The target is an HTH merR-type domain-containing protein from Pseudomonadota.

Target sequence: MKISELATKSQINAKTIRYYEQVGLISAPQRASNGYRHYQPGDVDTLIFIRRCRELNIPLDDIKRLVEVQADPNASCAVVDKIIAEQLAQVQRAQRELALLEQSLQTLASCSGEQVDQCTILHKLKAREGAEI

Starting minibinder: SARKRRLRRDARRMLKRNAQYLLLYFESSDGAATIAAARRLLRAGKISRDEFAGFLYFMFHPDDDD

The two are predicted to dock like this:
Amino acid sequence: MKISELATKSQINAKTIRYYEQVGLISAPQRASNGYRHYQPGDVDTLIFIRRCRELNIPLDDIKRLVEVQADPNASCAVVDKIIAEQLAQVQRAQRELALLEQSLQTLASCSGEQVDQCTILHKLKAREGAEI
Amino acid sequence: SARKRRLRRDARRMLKRNAQYLLLYFESSDGAATIAAARRLLRAGKISRDEFAGFLYFMFHPDDDD
Repeated sequence: MKISELATKSQINAKTIRYYEQVGLISAPQRASNGYRHYQPGDVDTLIFIRRCRELNIPLDDIKRLVEVQADPNASCAVVDKIIAEQLAQVQRAQRELALLEQSLQTLASCSGEQVDQCTILHKLKAREGAEI
Repeated sequence: SARKRRLRRDARRMLKRNAQYLLLYFESSDGAATIAAARRLLRAGKISRDEFAGFLYFMFHPDDDD
């Protein structure tokens, strides 16, 4: 099939497919007699797999390894487990950082009359902009 | 031709080296944003003028797309 049909079936635009070839994420396709790229039906499955890995924010170098592993029915899943565990740890770290940010913002957004009027953080922010600073 | 082979080689080098930065731009399907991202790499000295020319050749000469 041509790159335009591959793009439609995989829901990946043609420039992105060409980019994946250039960075070695997919193999260079065969060329037809007119020089156009010619793809196999299995390339659709490979590209859908790559798209799903990208949706999980898996780095390109790890996706290259996953593509190689999925093509080998006898390969160990240890590489897959490691890659997923690393991505999960990154997500968990980001969640912890967002929770700390939420806690800080809740402190600033506290609307108790005593705390707002006497909030050291708010007074420091106002002092930077006030004439009395 | 030798010129085309050099442009392709230079494009491949910069596309691979800057894959983490450029990936999201290519996936967005926004060609203007992708070109702007590559121009920022040029201005920052992260790619050469020859590599930027190779990138533009890649963007506008799809090697017999459909």

Every structure and binding verdict here is a computed prediction, not a measurement.

Q: Binder E27 hydrogen-bonds to target Y20 and salt-bridges R54, while binder P62 contacts target R18 and R37. With E to A at position 27 and P to D at position 62, is binding tightened or loosened?

A: Loosened, by the look of the prediction. The mutant has no reliable placement, and neither edit can be blamed separately. The start remains the incumbent, the best design so far.

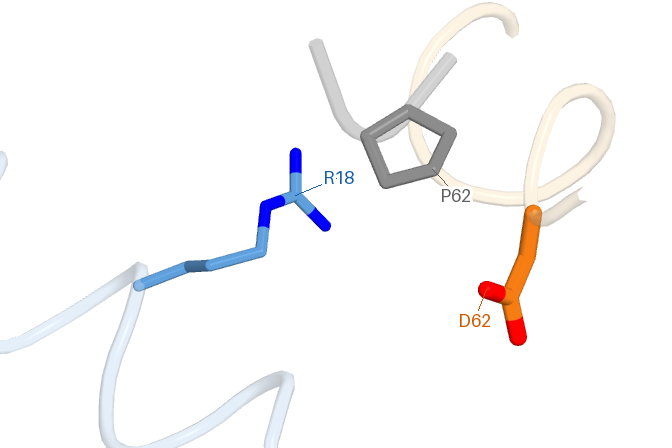
P to D at position 62, overlaid on the earlier pose, with the old side chain gray, the new orange and target R18 blue. In every panel, a dashed line is a polar contact in that particular model; some don't hold up in repeat predictions, and the text doesn't count them.

Q: L15, in the binder's first helix, rests against target Y19 and Q22. Does the mutant with L to E at position 15 bind more tightly than the incumbent?

A: No, less tightly, as modelled. Its position is uncertain, but a charged carboxylate probably replaces leucine's nonpolar surface poorly.

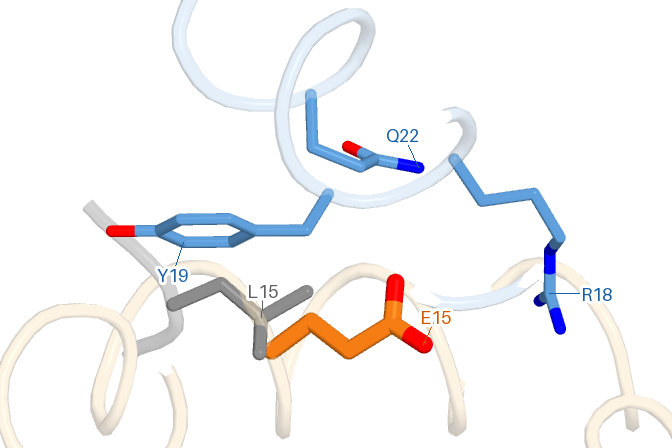
L to E at position 15, with target R18, Y19 and Q22.

Q: F58, in the binder's third helix, lies against target R18, Y19 and Q22, with a backbone hydrogen bond to R18. Is F to W at position 58 harmful or helpful?

A: Neither; it is predicted to be roughly neutral. Tryptophan keeps the same contacts, so its larger ring seems to fit without adding anything. F58 stays.

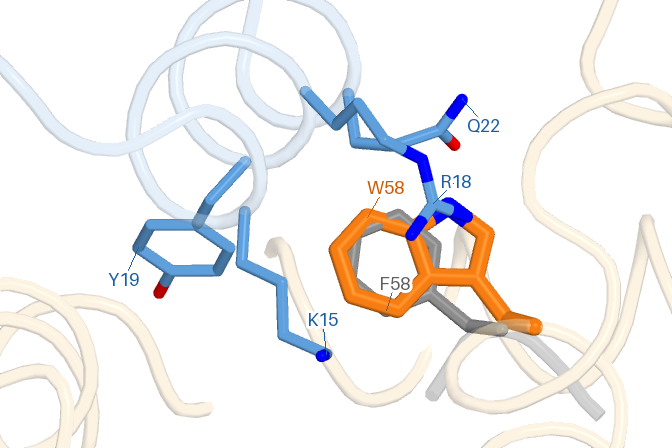
F to W at position 58, with target K15, R18, Y19 and Q22.

Q: Binder L22 grazes target Y19, and binder D65 touches target I3 and salt-bridges R18 and R37. Would L to S at position 22 with D to N at position 65 cost grip?

A: Yes, the grip is expected to loosen. No dependable structure emerges; losing the negative charge may matter, but either edit could be responsible.

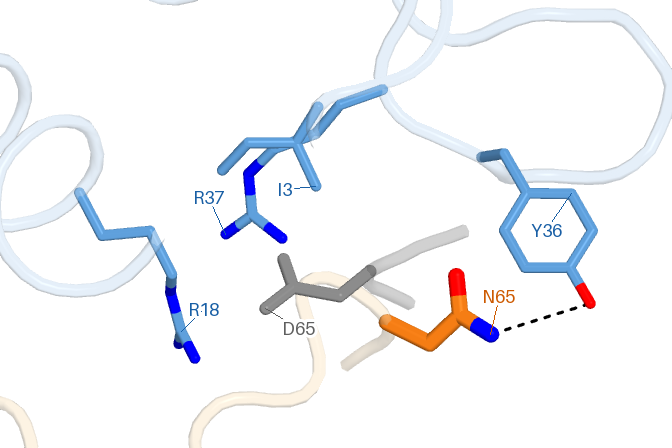
D to N at position 65, with target I3, R18, Y36 and R37.

Q: L23, in the binder's first helix, presses against target Y19, Y20, R54 and L60. What is the verdict on L to A at position 23: help, hindrance or neither?

A: A large predicted help, and this mutant becomes the incumbent. Alanine touches target L60 and makes a backbone hydrogen bond to Y19. A small side chain plausibly lets the helix seat better.

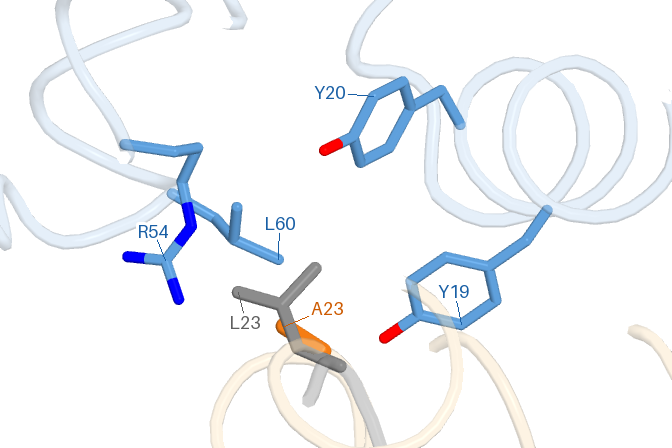
L to A at position 23, with target Y19, Y20, R54 and L60.

Q: Binder L15 still leans on target Y19 and Q22. With L to S at position 15, is binding tightened or loosened?

A: Greatly loosened in the model, which finds no convincing arrangement. Serine is probably too short and polar to cover the tyrosine ring.

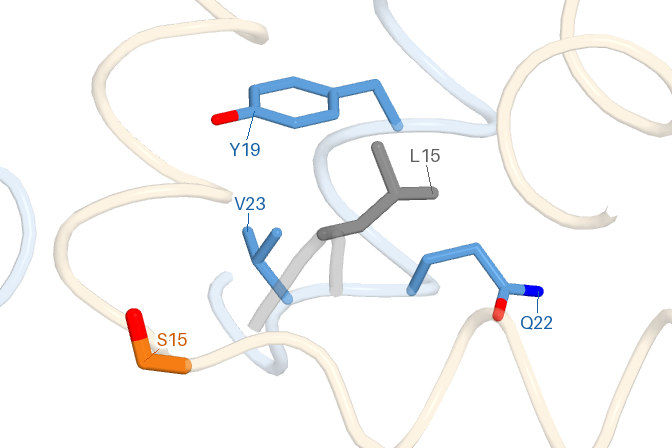
L to S at position 15, overlaid on the earlier pose, with target Y19, Q22 and V23.

Q: Binder R12 hydrogen-bonds to target Q22, and binder D65 salt-bridges target R18. Does R to L at position 12 with D to Y at position 65 give tighter binding than the incumbent's?

A: No, predicted binding is far weaker, and the pose is unresolved. Both edits remove charged groups that contacted the target, so either might contribute.

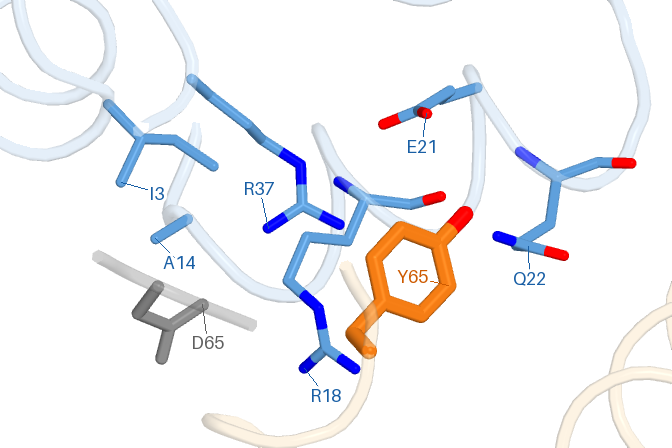
D to Y at position 65, overlaid on the earlier pose, with target residues including R18 and R37.

Q: K16, in the binder's first helix, touches target V23. Is K to R at position 16 harmful or helpful?

A: Helpful, by prediction, and the edit joins the incumbent. Arginine keeps target V23, lies along Q22 and hydrogen-bonds to that residue's backbone. Its longer reach and extra hydrogen-bond donors likely make this possible.

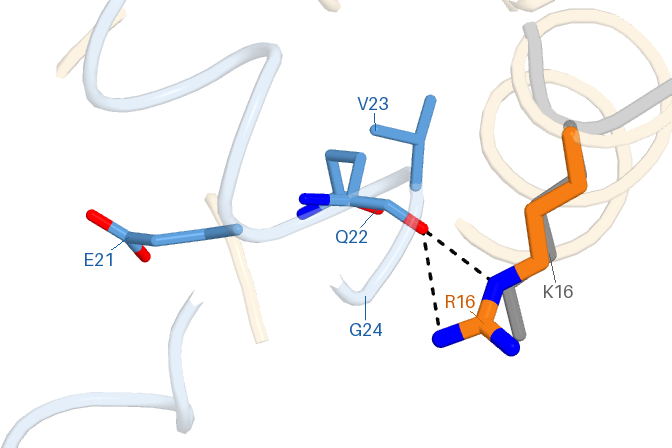
K to R at position 16, with target E21, Q22, V23 and G24.

Q: Binder A23 meets target L60 and has a backbone hydrogen bond to Y19. Would a mutant with A to Q at position 23 lose grip?

A: Yes, its computed grip loosens sharply. Glutamine keeps target L60 but loses the bond to Y19. Binder Q20 also lets go of target P59 and L60, and binder L22 of target Y19, suggesting that added bulk displaces the helix.

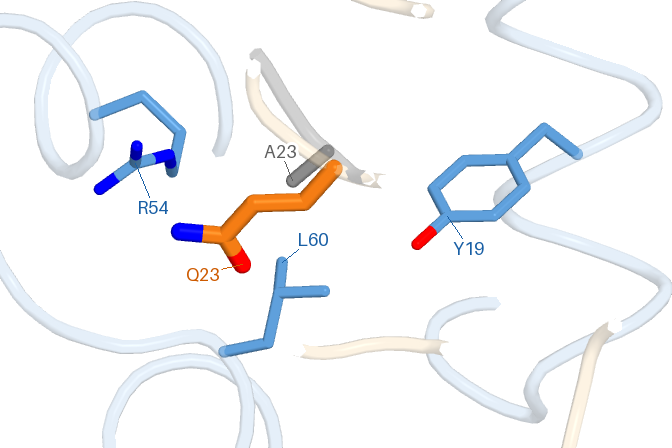
A to Q at position 23, with target Y19, R54 and L60.

Q: The incumbent keeps A23 beside target Y19 and L60. Is A to L at position 23 a help, a hindrance or neither?

A: A major hindrance, as modelled. Leucine regains its earlier contacts, but binder A19 loses its hold on target Y19 and V23, and binder Q20 leaves target P59. More contact at one position apparently costs its neighbours their fit.

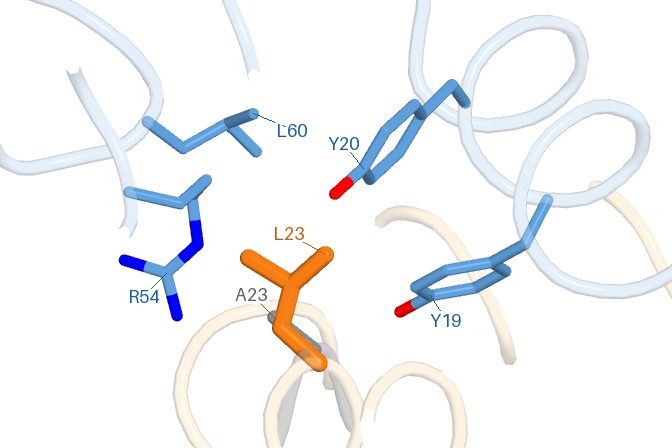
A to L at position 23, with target Y19, Y20, R54 and L60.

Q: M59, in the binder's third helix, lies against target K15. With M to V at position 59, is binding tightened or loosened?

A: Much loosened, the prediction says. Valine only brushes target K15, probably because it lacks methionine's reach. Elsewhere, binder A23 gains packing against target Y19, while binder R16 loses its packing against target Q22.

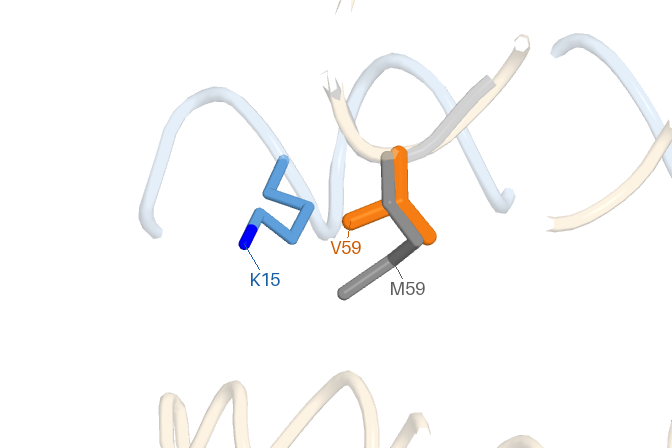
M to V at position 59, with target K15.

Q: A19, in the binder's first helix, touches target V23 and makes a backbone hydrogen bond to Y19. Does the mutant with A to R at position 19 bind more tightly than the incumbent?

A: No, far less tightly in the model. Arginine keeps both contacts and adds a salt bridge to target D61, yet binder F58 comes off target Y19. Crowding may outweigh the new charge pair.

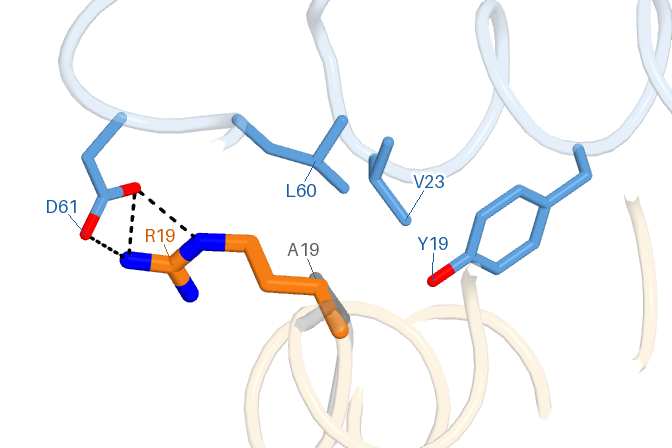
A to R at position 19, with target Y19, V23, L60 and D61.

Q: Binder L15 covers target Y19 and Q22, while binder E27 bonds to and rests against target Y20 and R54. Is L to F at position 15 with E to Q at position 27 harmful or helpful?

A: Very harmful, by prediction. No trustworthy pose results, and the cause could be the bulkier ring, the missing charge or both.

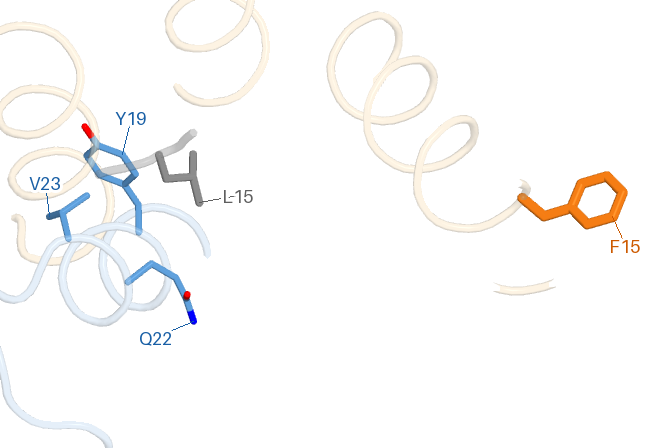
L to F at position 15, overlaid on the earlier pose, with target Y19, Q22 and V23.

Q: Would L to A at position 15, where the binder meets target Y19 and Q22, cost grip?

A: Yes, the modelled grip loosens greatly, with no settled placement. Alanine is nonpolar too, so leucine's size seems to matter as well as its oily character.

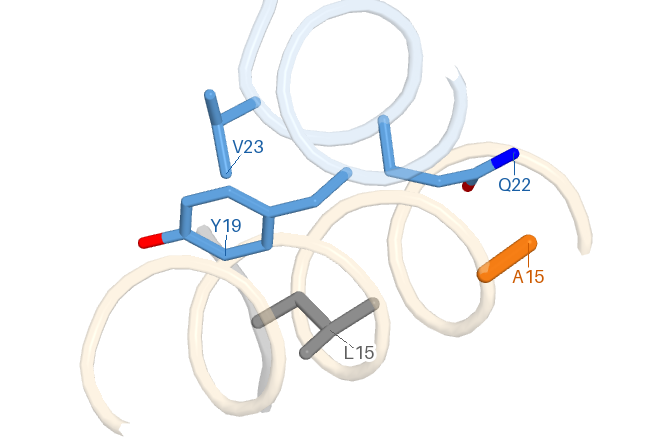
L to A at position 15, overlaid on the earlier pose, with target Y19, Q22 and V23.

Q: Binder loop residue S29 hydrogen-bonds to target N13, and binder F58 contacts target R18, Y19 and Q22. What is the verdict on S to L at position 29 with F to W at position 58?

A: A large predicted hindrance, with uncertain geometry. Tryptophan alone is neutral in the starting design, which casts suspicion on leucine, but the background differs and the edits may interact.

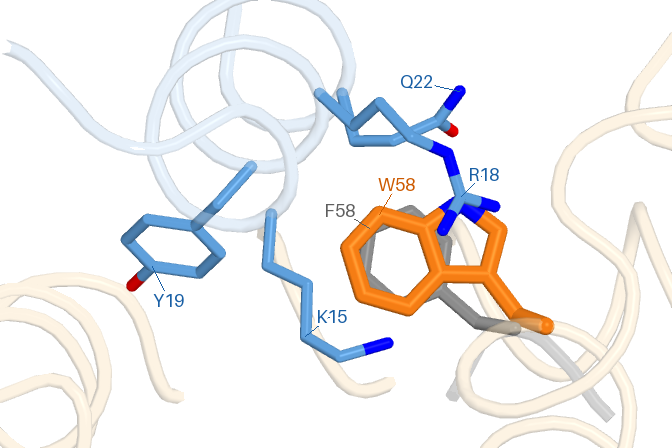
F to W at position 58, with target K15, R18, Y19 and Q22.

Q: Binder S29 bonds to target N13, while G31, in the binder's second helix, has no consistent partner. With S to G at position 29 and G to D at position 31, is binding tightened or loosened?

A: Tightened, going by the model, and both edits enter the incumbent. Glycine only skims target N13, while aspartate salt-bridges target K15. The charge pair is a plausible cause, though a more flexible loop may also contribute.

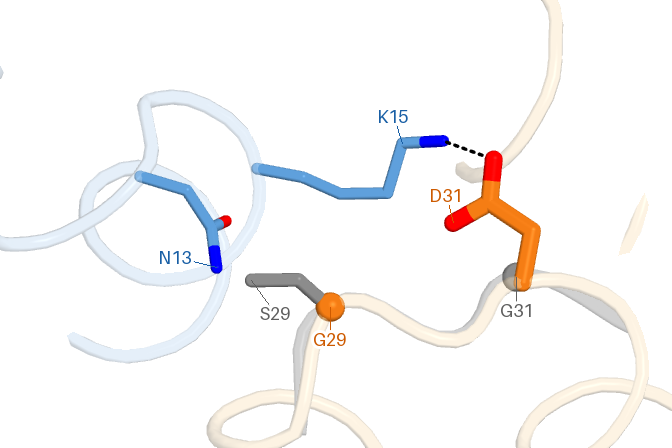
S to G at position 29 and G to D at position 31, with target N13 and K15.

Q: D64, in the binder's tail, hardly reaches target R37. Does the mutant with D to R at position 64 bind more tightly than the incumbent?

A: No, about as tightly, by prediction. Arginine settles against target Y36, but charge here appears to matter little. D64 stays.

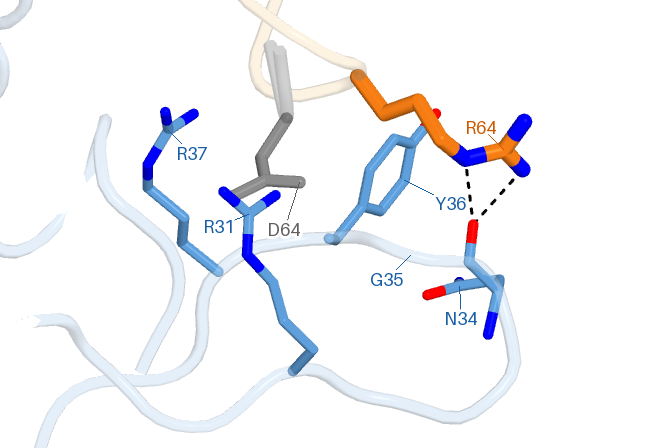
D to R at position 64, with target residues including Y36 and R37.

Q: L24, in the binder's first helix, makes glancing contact with target R54. Is L to Q at position 24 harmful or helpful?

A: Neither; the computed effect is roughly neutral. Glutamine is just as marginal to target R54, suggesting a position at the interface's edge. L24 stays.

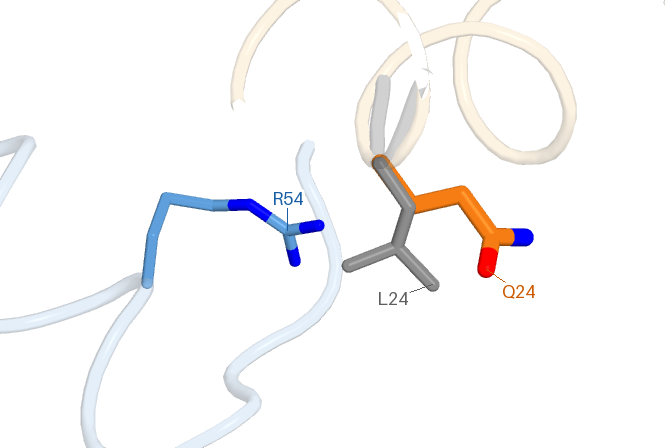
L to Q at position 24, with target R54.

Q: Binder E27 nestles against target Y20 and R54, hydrogen-bonding to the first and salt-bridging the second. Would a mutant with E to Q at position 27 lose grip?

A: Yes, its predicted grip loosens greatly. Glutamine hydrogen-bonds to both residues but cannot form the salt bridge. Since the shape hardly changes, the negative charge is probably what counts.

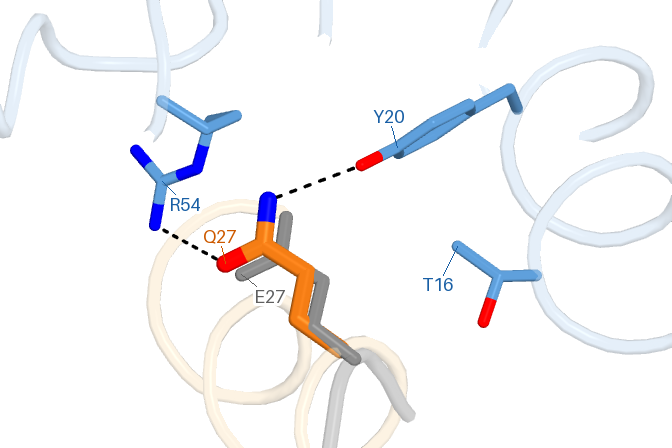
E to Q at position 27, with target T16, Y20 and R54.

The best design overall carries K to R at position 16, L to A at position 23, S to G at position 29 and G to D at position 31. Its interface is confidently modelled, and its predicted binding is far better than the start's.

Final sequence: SARKRRLRRDARRMLRRNAQYLALYFESGDDAATIAAARRLLRAGKISRDEFAGFLYFMFHPDDDD

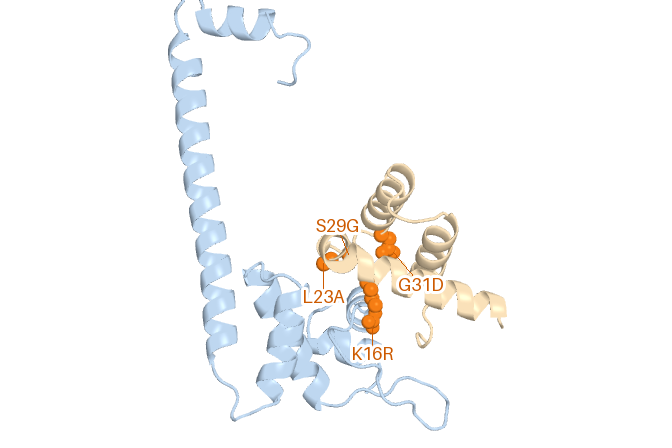
The final complex, with the target pale blue, the binder pale orange and side chains that differ from the start as orange spheres.

Against this target, the predictions favor a helix seated closely over target Y19, with alanines at binder positions 19 and 23. They favor leucine at position 15 against target Y19 and Q22, and arginine at position 16 to reach the backbone of target Q22. The binder's third helix supplies an aromatic ring at position 58 against target R18, Y19 and Q22, and a long methionine at position 59 against target K15.

The models also favor acidic side chains facing the target's positive ones: glutamate at position 27 for target R54 and, less certainly, aspartate at position 31 for target K15, tested only alongside glycine at position 29. Binder positions 24 and 64 tolerate the edits tried. The predictions advise against shrinking position 15 or 59, making 15 polar, neutralizing 27, or adding bulk at 19 or 23, even when that bulk brings new contacts.